# Mutating a nanobody against a TfoX N-terminal domain protein

A phenylalanine on one of the target's loops offers a binder both an aromatic ring to lean on and a backbone to hydrogen-bond with. Around it lie further hydrophobic side chains and several basic ones. The target is a TfoX N-terminal domain-containing protein from unclassified Acidobacteriota, and the binder is a 126-residue nanobody.

Target sequence: MRRKPRRTSRSLASSGGFETFVLDQLSDLGDVVARKMFGGVGLYCDGFFFGIIARDELYLKTDERTRAAFEAAGSSPFRPFPDRPGTMQYYRVPLDVLESAPELVRWARAAVEVAKRAK

Starting nanobody: QVQLQESGGGLVMTGGSLRLSCAVSGRTFSDLDMAWFRQAPGKEREFVSGMSAILDYIYSADSVKDRFTISRDKTKNTVYLQMNSLKPEDTAVYYCAARRGGFSFNLEEPEDYDYWGQGTQVTVSS

The two are predicted to dock like this:
Amino acid sequence: MRRKPRRTSRSLASSGGFETFVLDQLSDLGDVVARKMFGGVGLYCDGFFFGIIARDELYLKTDERTRAAFEAAGSSPFRPFPDRPGTMQYYRVPLDVLESAPELVRWARAAVEVAKRAK
Amino acid sequence: QVQLQESGGGLVMTGGSLRLSCAVSGRTFSDLDMAWFRQAPGKEREFVSGMSAILDYIYSADSVKDRFTISRDKTKNTVYLQMNSLKPEDTAVYYCAARRGGFSFNLEEPEDYDYWGQGTQVTVSS
């Protein structure tokens, strides 16, 4: 994926609606805490920061063990400044994963485990 | 509440290396975004390199990205700037700065930082 993704006003509703949708999808993960961060939303589970909601996208923390699944799905790292170098170890969740609560929970649980190992 | 103290500056020849240190006290180090800025005489303070506490994100200005490396040692509450291949245009006072993590994705704006060290002089001679 080399193009910058375009966001439309029609995808997954407004930022408030998107946050609610993500939290509903993640209900089986456990106690997820959402906090305003970075102009968007940061996600914690068991006190571990594992995800970011920004501009109606969900990004999950990755490491060298989990990154391949995101790359195979065509995802790319979060880039806070599209016209400058610099990436984070947070990758966009593909739409098909996002729309399947069981899949999203599996991917998010892996991200929580990444956060636990990094601490 | 947070105190920052830089060290490691000095005089070095073109092509040389220095490592700057920034000792952090007060608040839990792991909760802080950290950045290095520099200011040459008569110029505005400019961003050098920074790191996000929460995101494990590092970003460096284009002019230094292949020569300077920011890092940290959580056990010593210290942030480092390894400066290699130094050039005369790197001559400046270098400042360590900190802010609460999760404030912004943008690490480059000096106005976003609440805590500053007093600076350490780096002079690169021909």

All structures and effects on binding described here were computed, not measured. Numbering is sequential along each chain and follows no antibody scheme.

The starting nanobody met that phenylalanine, the target's Phe38, with both its CDR2 and CDR3 loops. Each mutant was made from the current lead, at first this starting design, and compared with it.

## Phe29→Thr/Ser30→Gly/Asp56→Gly

The binder's Phe29 and Ser30, in CDR1, had no steady target contact, while Asp56 in CDR2 formed a salt bridge with the target's Lys61. The mutant was expected to reduce affinity and was set aside. It had no reliable modelled pose. Glycine cannot pair with a lysine's charge, but the CDR1 mutations may also have mattered.

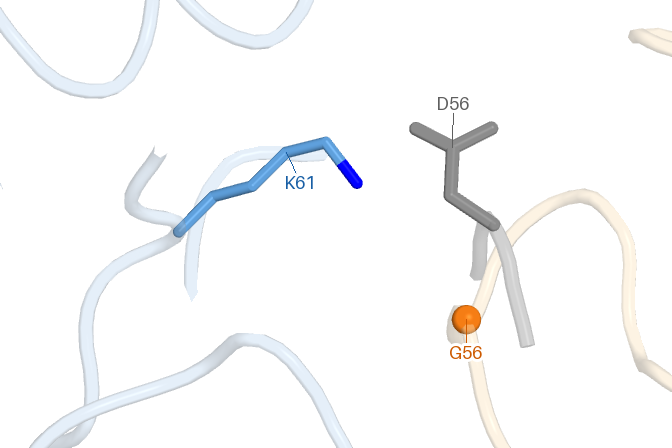
Asp56→Gly beside the target's Lys61, with the old side chain gray, the new one orange and target residues blue. In every panel, a dashed line is a polar contact in that particular model; the text counts only contacts that most of the models share.

## Leu55→Lys/Tyr59→Leu/Ser104→Gly

In CDR2, Leu55 rested against the target's Phe38, Phe49, Met88 and Tyr90, and Tyr59 against its Arg84. Ser104 in CDR3 only grazed Phe38. Predicted affinity fell, and the lead stayed unchanged. The mutant's placement was uncertain, though a charged lysine would plausibly be unwelcome in so hydrophobic a patch.

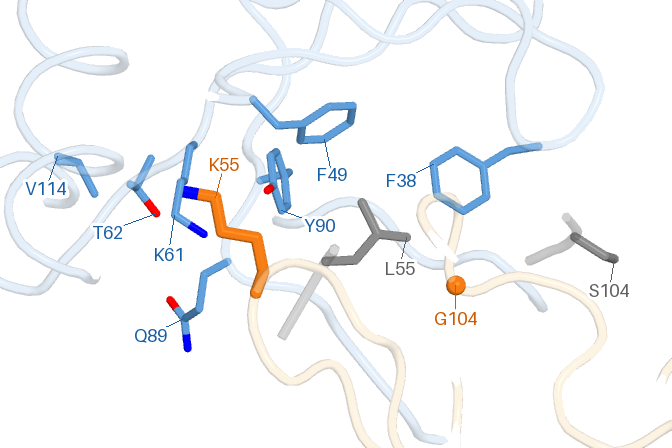
Leu55→Lys and Ser104→Gly laid onto the earlier design's pose, near the target's Phe38, Phe49 and Tyr90.

## Tyr59→Ile/Gly102→Ser/Asn106→Leu

Tyr59 lay along the target's Arg84. In CDR3, Gly102 made a backbone-to-backbone hydrogen bond with Phe38, and Asn106 touched Phe81. These mutations were also expected to reduce affinity and were dropped. With no dependable pose, the loss could not be traced to any one of them.

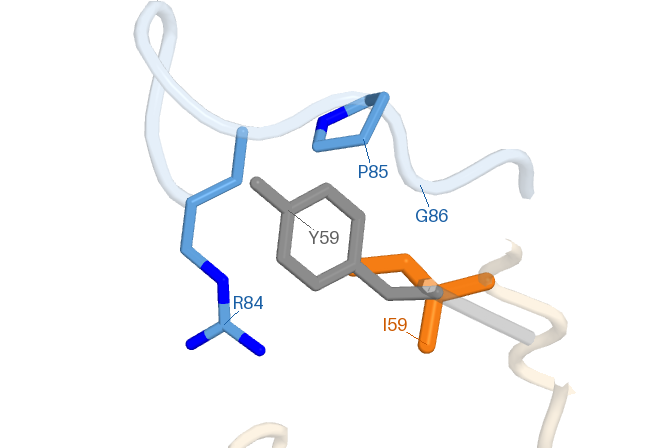
Tyr59→Ile next to the target's Arg84, Pro85 and Gly86.

## Asp56→Gly/Ile58→Thr/Asn106→Gly

Asp56 paired with the target's Lys61 and Asn106 met its Phe81, while Ile58 in CDR2 had no lasting contact. Weaker binding was predicted, so the starting design remained the lead. No convincing pose emerged. The glycines removed contacting side chains and may have loosened both loops.

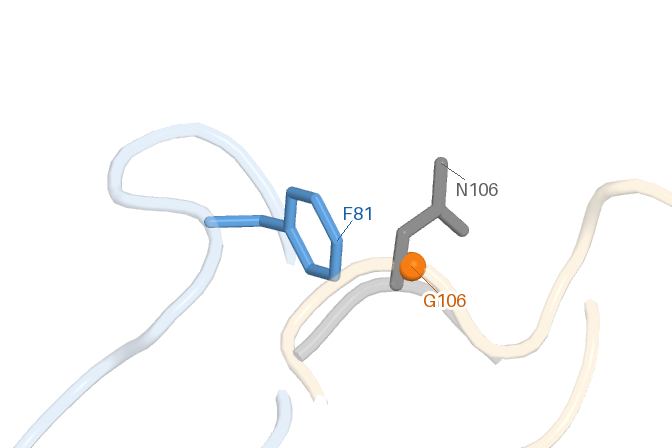
Asn106→Gly laid onto the earlier design's pose, beside the target's Phe81.

## Ser52→Thr/Leu55→Ala/Phe103→Leu

Ser52 in CDR2 made no steady contact, Leu55 sat among the target's Phe38, Phe49, Met88 and Tyr90, and Phe103 in CDR3 brushed Phe38. This mutant was expected to enhance affinity and became the current lead.

Ala55 kept only Phe49 and Tyr90, while Thr52 and Leu103 engaged the target no more than their predecessors had. The binder's Ile54, however, now reached the target's Met37. A smaller residue at 55 may have let CDR2 settle differently, although the gain belonged to the three mutations together.

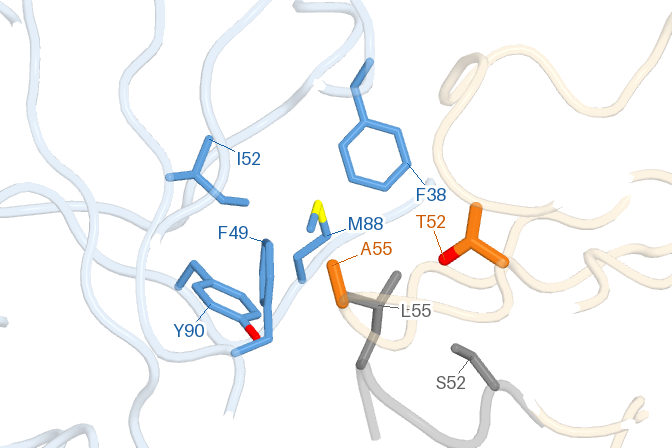
Leu55→Ala and Ser52→Thr with the target's Phe38, Phe49, Met88 and Tyr90.

## Asn106→Glu

In the new lead, Asn106 made only glancing contact with the target's Arg6, Arg7, Phe81 and Arg84. An enhancement in affinity was predicted, and the mutation was carried forward. Glu106 formed a salt bridge with Arg7. Its negative charge and longer reach probably suited a spot ringed by arginines.

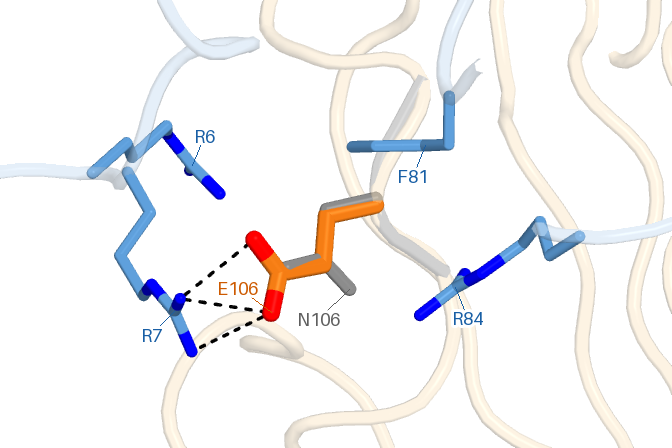
Asn106→Glu among the target's Arg6, Arg7, Phe81 and Arg84.

## Ile54→Leu/Phe105→Met/Asp112→Met

Ile54 in CDR2 lay against the target's Met37, Phe38 and Phe49. In CDR3, Phe105 nestled among Leu12, Phe38, Phe78, Pro80, Phe81 and Met88, and Asp112 had a backbone hydrogen bond with Arg6. The mutant was expected to reduce affinity sharply and was discarded. Its pose was unresolved. One possible cause was that flexible methionine filled the aromatic pocket less well than a flat ring.

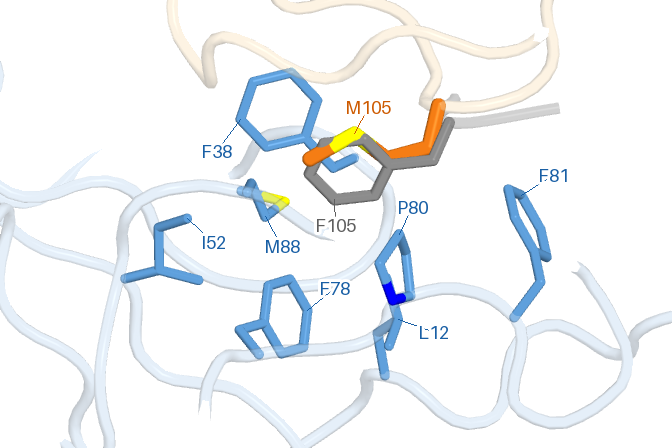
Phe105→Met amid the target's Leu12, Phe38, Phe78, Pro80, Phe81 and Met88.

## Asp56→Glu/Ile58→Leu/Glu106→Trp

Asp56 and Glu106 formed salt bridges with the target's Lys61 and Arg7, respectively, and Ile58 by now shared a backbone hydrogen bond with Thr87. Predicted affinity was essentially unchanged, so the lead was kept.

Glu56 had no steady partner and Leu58 only skimmed Gly86 and Thr87, but Trp106 lay against Pro5, Phe81 and Arg84. The large ring's packing may have offset the lost polar contacts.

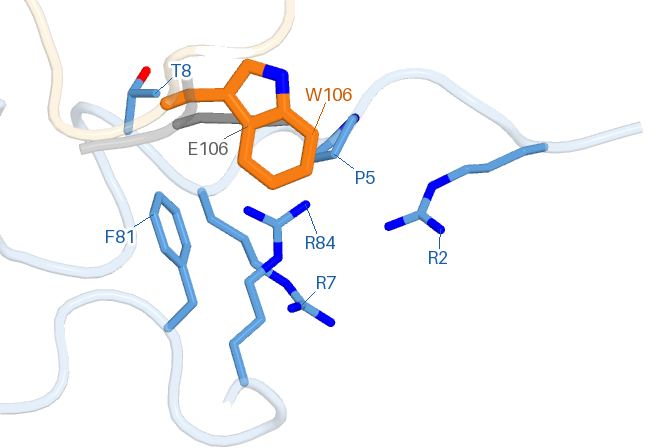
Glu106→Trp near the target's Pro5, Arg7, Phe81 and Arg84.

## Ile54→Pro

Ile54 contacted the target's Met37, Phe38 and Phe49. Proline was expected to leave affinity about the same and was not adopted. It touched the same residues, suggesting that its compact ring could stand in for isoleucine. Elsewhere, the binder's Ala55 traded Tyr90 for Phe38, and its Asp112 came to rest against Arg6.

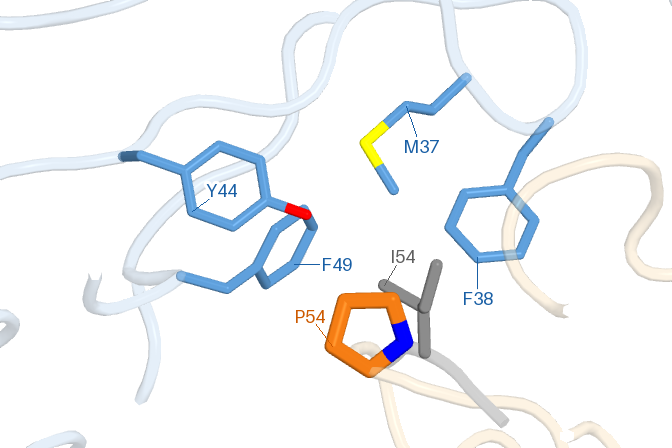
Ile54→Pro beside the target's Met37, Phe38, Tyr44 and Phe49.

## Ile54→Tyr/Gly102→Ala/Phe105→Trp

Ile54 covered the target's Met37, Phe38 and Phe49, Gly102 bonded to the Phe38 backbone, and Phe105 occupied the aromatic pocket. A large drop in affinity was predicted, and the mutant went no further.

Tyr54 exchanged Phe38 for Tyr44. Ala102 kept the hydrogen bond while pressing on Met37 and Phe38, Trp105 exchanged Leu12 for Ile52 of the target, and the binder's Thr52 reached Phe38. These ample contacts did not explain the loss, though three larger side chains may have crowded the site.

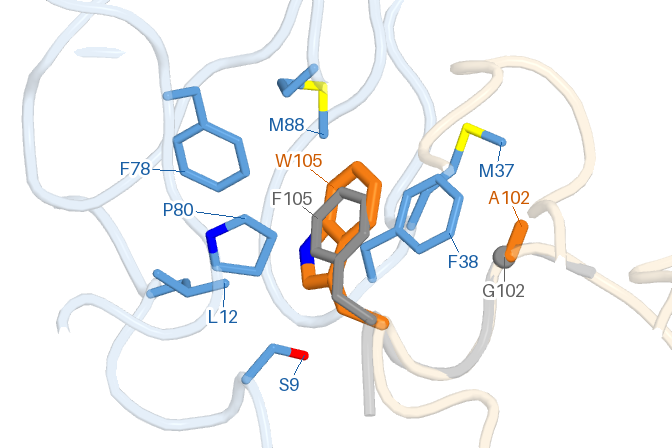
Phe105→Trp and Gly102→Ala with the target's Leu12, Met37, Phe38, Phe78 and Met88.

## Ala55→Leu/Leu103→Phe/Glu106→Gly

Ala55 touched the target's Phe49 and Tyr90, Leu103 now leaned on Arg6, and Glu106 paired with Arg7. This mutant was expected to reduce affinity greatly and was rejected. No trustworthy pose was found. It undid two mutations from an earlier gain and removed the charge at 106, and any of these could have contributed.

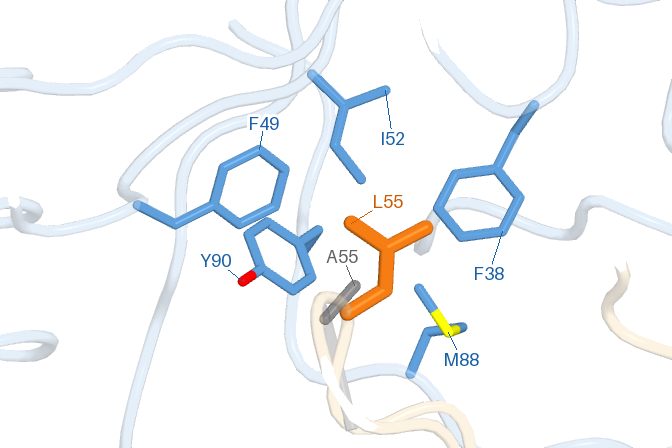
Ala55→Leu near the target's Phe38, Phe49, Met88 and Tyr90.

## Ile54→Pro/Asp56→Glu/Ile58→Leu

In CDR2, Ile54 met the target's Met37, Phe38 and Phe49, Asp56 paired with Lys61, and Ile58 bonded to the Thr87 backbone. Together the mutations were expected to enhance affinity, and the mutant became the current lead.

Each new residue kept its predecessor's contacts, while the binder's Ala55 gained Phe38 and its framework Lys74 reached the target's Lys119. Pro54 alone had made no predicted difference, nor had Glu56 and Leu58 alongside Trp106. Perhaps proline shaped the loop to suit the other two, or Trp106 had masked their benefit.

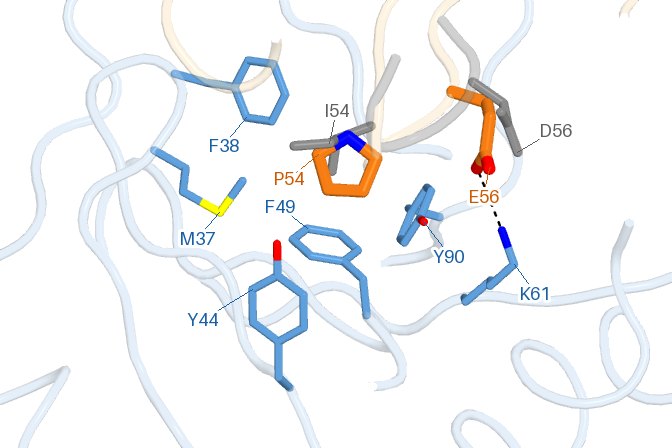
Ile54→Pro and Asp56→Glu with the target's Met37, Phe38, Phe49 and Lys61.

## Pro54→Ile/Leu58→Thr/Glu111→Asp

Pro54 sat against the target's Met37, Phe38 and Phe49, and Leu58 bonded to the Thr87 backbone. Glu111 in CDR3 had no steady contact. Affinity was predicted to decline, and the lead stood.

Ile54 kept the same partners, Thr58 added another hydrogen bond to Thr87, and Asp111 stayed unengaged. However, Ala55 lost Phe38 and Phe49, and Lys74 lost Lys119. A shift in CDR2 seemingly cost more than the extra bond supplied.

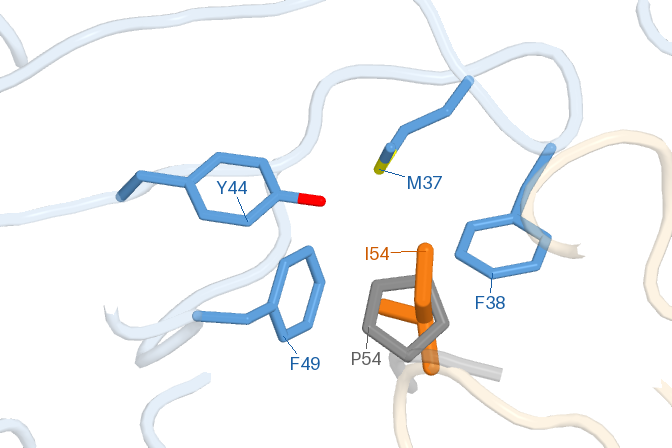
Pro54→Ile beside the target's Met37, Phe38, Tyr44 and Phe49.

## Gly102→Thr

Gly102 held the backbone hydrogen bond with the target's Phe38. This single mutation was expected to reduce affinity severely and was not kept. Thr102 lost the bond and only grazed Met37 and Phe38. Threonine branches right beside the backbone, which probably hindered the close approach that glycine allowed.

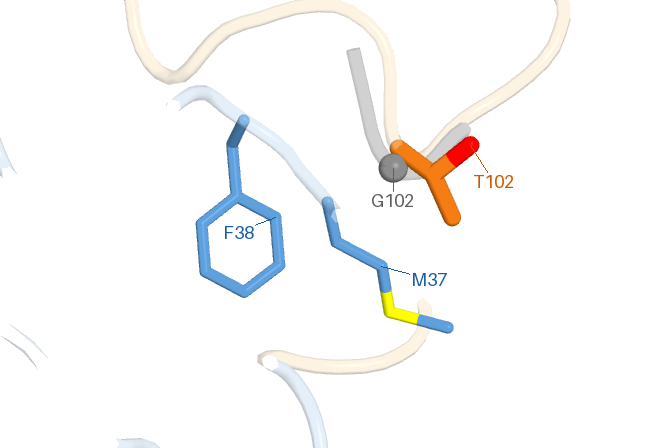
Gly102→Thr facing the target's Met37 and Phe38.

## Gly102→Tyr

The same glycine, bonded to the target's Phe38, was next replaced by tyrosine. Predicted affinity dropped, though less steeply than with threonine, and glycine stayed. Tyr102 preserved the bond and lay against Met37 and Phe38, so the contacts did not account for the loss. The loop may favor a backbone shape that glycine adopts most easily.

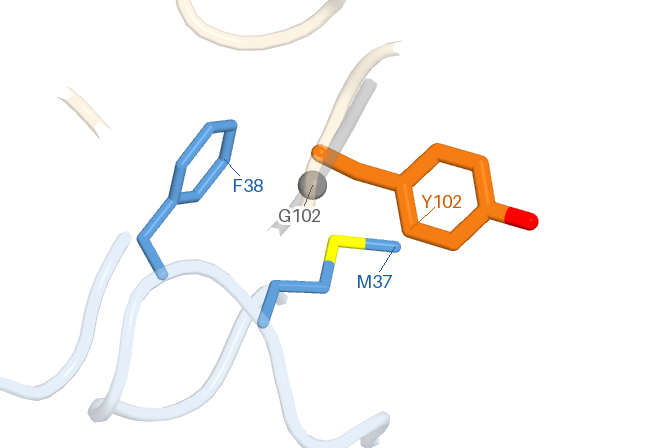
Gly102→Tyr facing the target's Met37 and Phe38.

## Ala55→Leu/Phe105→Ile/Glu108→Tyr

Ala55 touched the target's Phe38, Phe49 and Tyr90, Phe105 filled the aromatic pocket, and Glu108 in CDR3 just brushed Arg84. Much weaker binding was expected, and the mutant was abandoned. It could not be placed with confidence. Isoleucine may have fitted the pocket poorly, or leucine may have crowded position 55, but neither was tested alone.

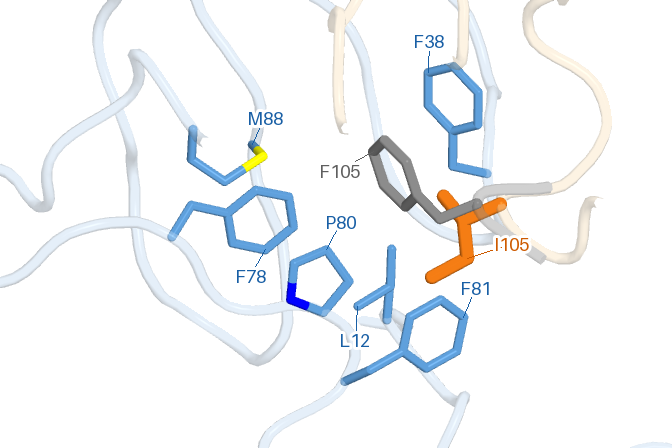
Phe105→Ile amid the target's Leu12, Phe38, Phe78, Pro80, Phe81 and Met88.

## Ala55→Glu

Ala55 faced the rings of the target's Phe38, Phe49 and Tyr90. Glutamate was expected to reduce affinity drastically, so alanine was retained. The mutant had no credible pose. Burying a charge against these rings was probably costly, even with the target's Lys61 nearby.

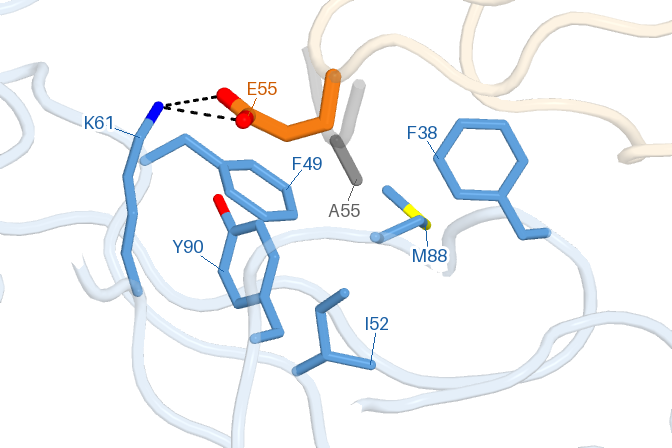
Ala55→Glu near the target's Phe38, Phe49, Lys61 and Tyr90.

## Tyr57→Trp/Leu58→His/Tyr59→Leu

In CDR2, Tyr57 lay across the target's Pro80, Phe81, Gly86 and Met88, Leu58 bonded to the Thr87 backbone, and Tyr59 covered Arg84 and Pro85. The prediction was for reduced affinity, and the lead was retained.

Trp57 additionally reached Arg84 and Thr87, and His58 kept the backbone bond. Leu59 lost Pro85, however, and Lys74 lost Lys119. Tryptophan's wider footprint apparently did not make up for the other changes.

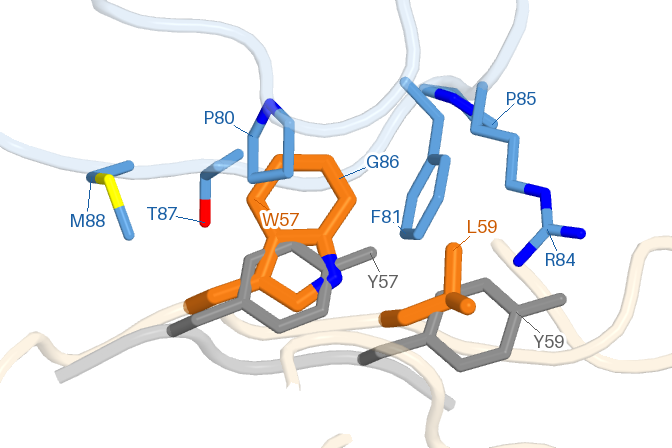
Tyr57→Trp and Tyr59→Leu along the target's Pro80, Phe81, Arg84, Pro85 and Met88.

## The final design

The best design carried Ser52→Thr/Ile54→Pro/Leu55→Ala/Asp56→Glu/Ile58→Leu/Phe103→Leu/Asn106→Glu. Together these mutations were expected to enhance affinity greatly over the start, although the predicted interface was only moderately confident.

Final nanobody: QVQLQESGGGLVMTGGSLRLSCAVSGRTFSDLDMAWFRQAPGKEREFVSGMTAPAEYLYSADSVKDRFTISRDKTKNTVYLQMNSLKPEDTAVYYCAARRGGLSFELEEPEDYDYWGQGTQVTVSS

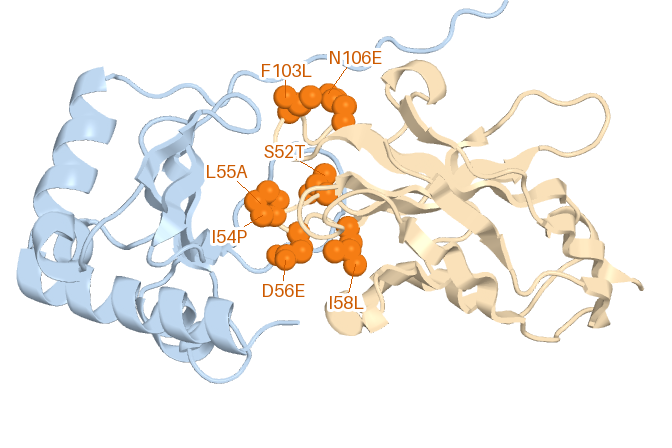
The final complex, with the target pale blue, the binder pale orange and side chains that differ from the start as orange spheres.

## What this target wants from a binder

The predictions favored close hydrophobic packing around the target's Phe38. In CDR3, that meant glycine at 102 for the backbone hydrogen bond and phenylalanine at 105 for the aromatic pocket. Every mutant altering either was predicted to bind more weakly, although only position 102 was tested alone.

In CDR2, they favored compact nonpolar residues at 54 and 55, against the target's Met37, Phe38, Phe49 and Tyr90, with Pro54 helping only in combination with Glu56 and Leu58. Tyrosines at 57 and 59 and a backbone bond from 58 held the target's loop from Pro80 to Met88.

Acidic side chains were favored where they met basic target residues: Glu56 with Lys61, and Glu106 with Arg7 and Arg84. The binder's unmutated Glu109 also paired with Lys4 in the final model.

The predictions argued against a charge at 55, a side chain at 102, and added bulk for its own sake, since extra contacts repeatedly came with weaker expected binding.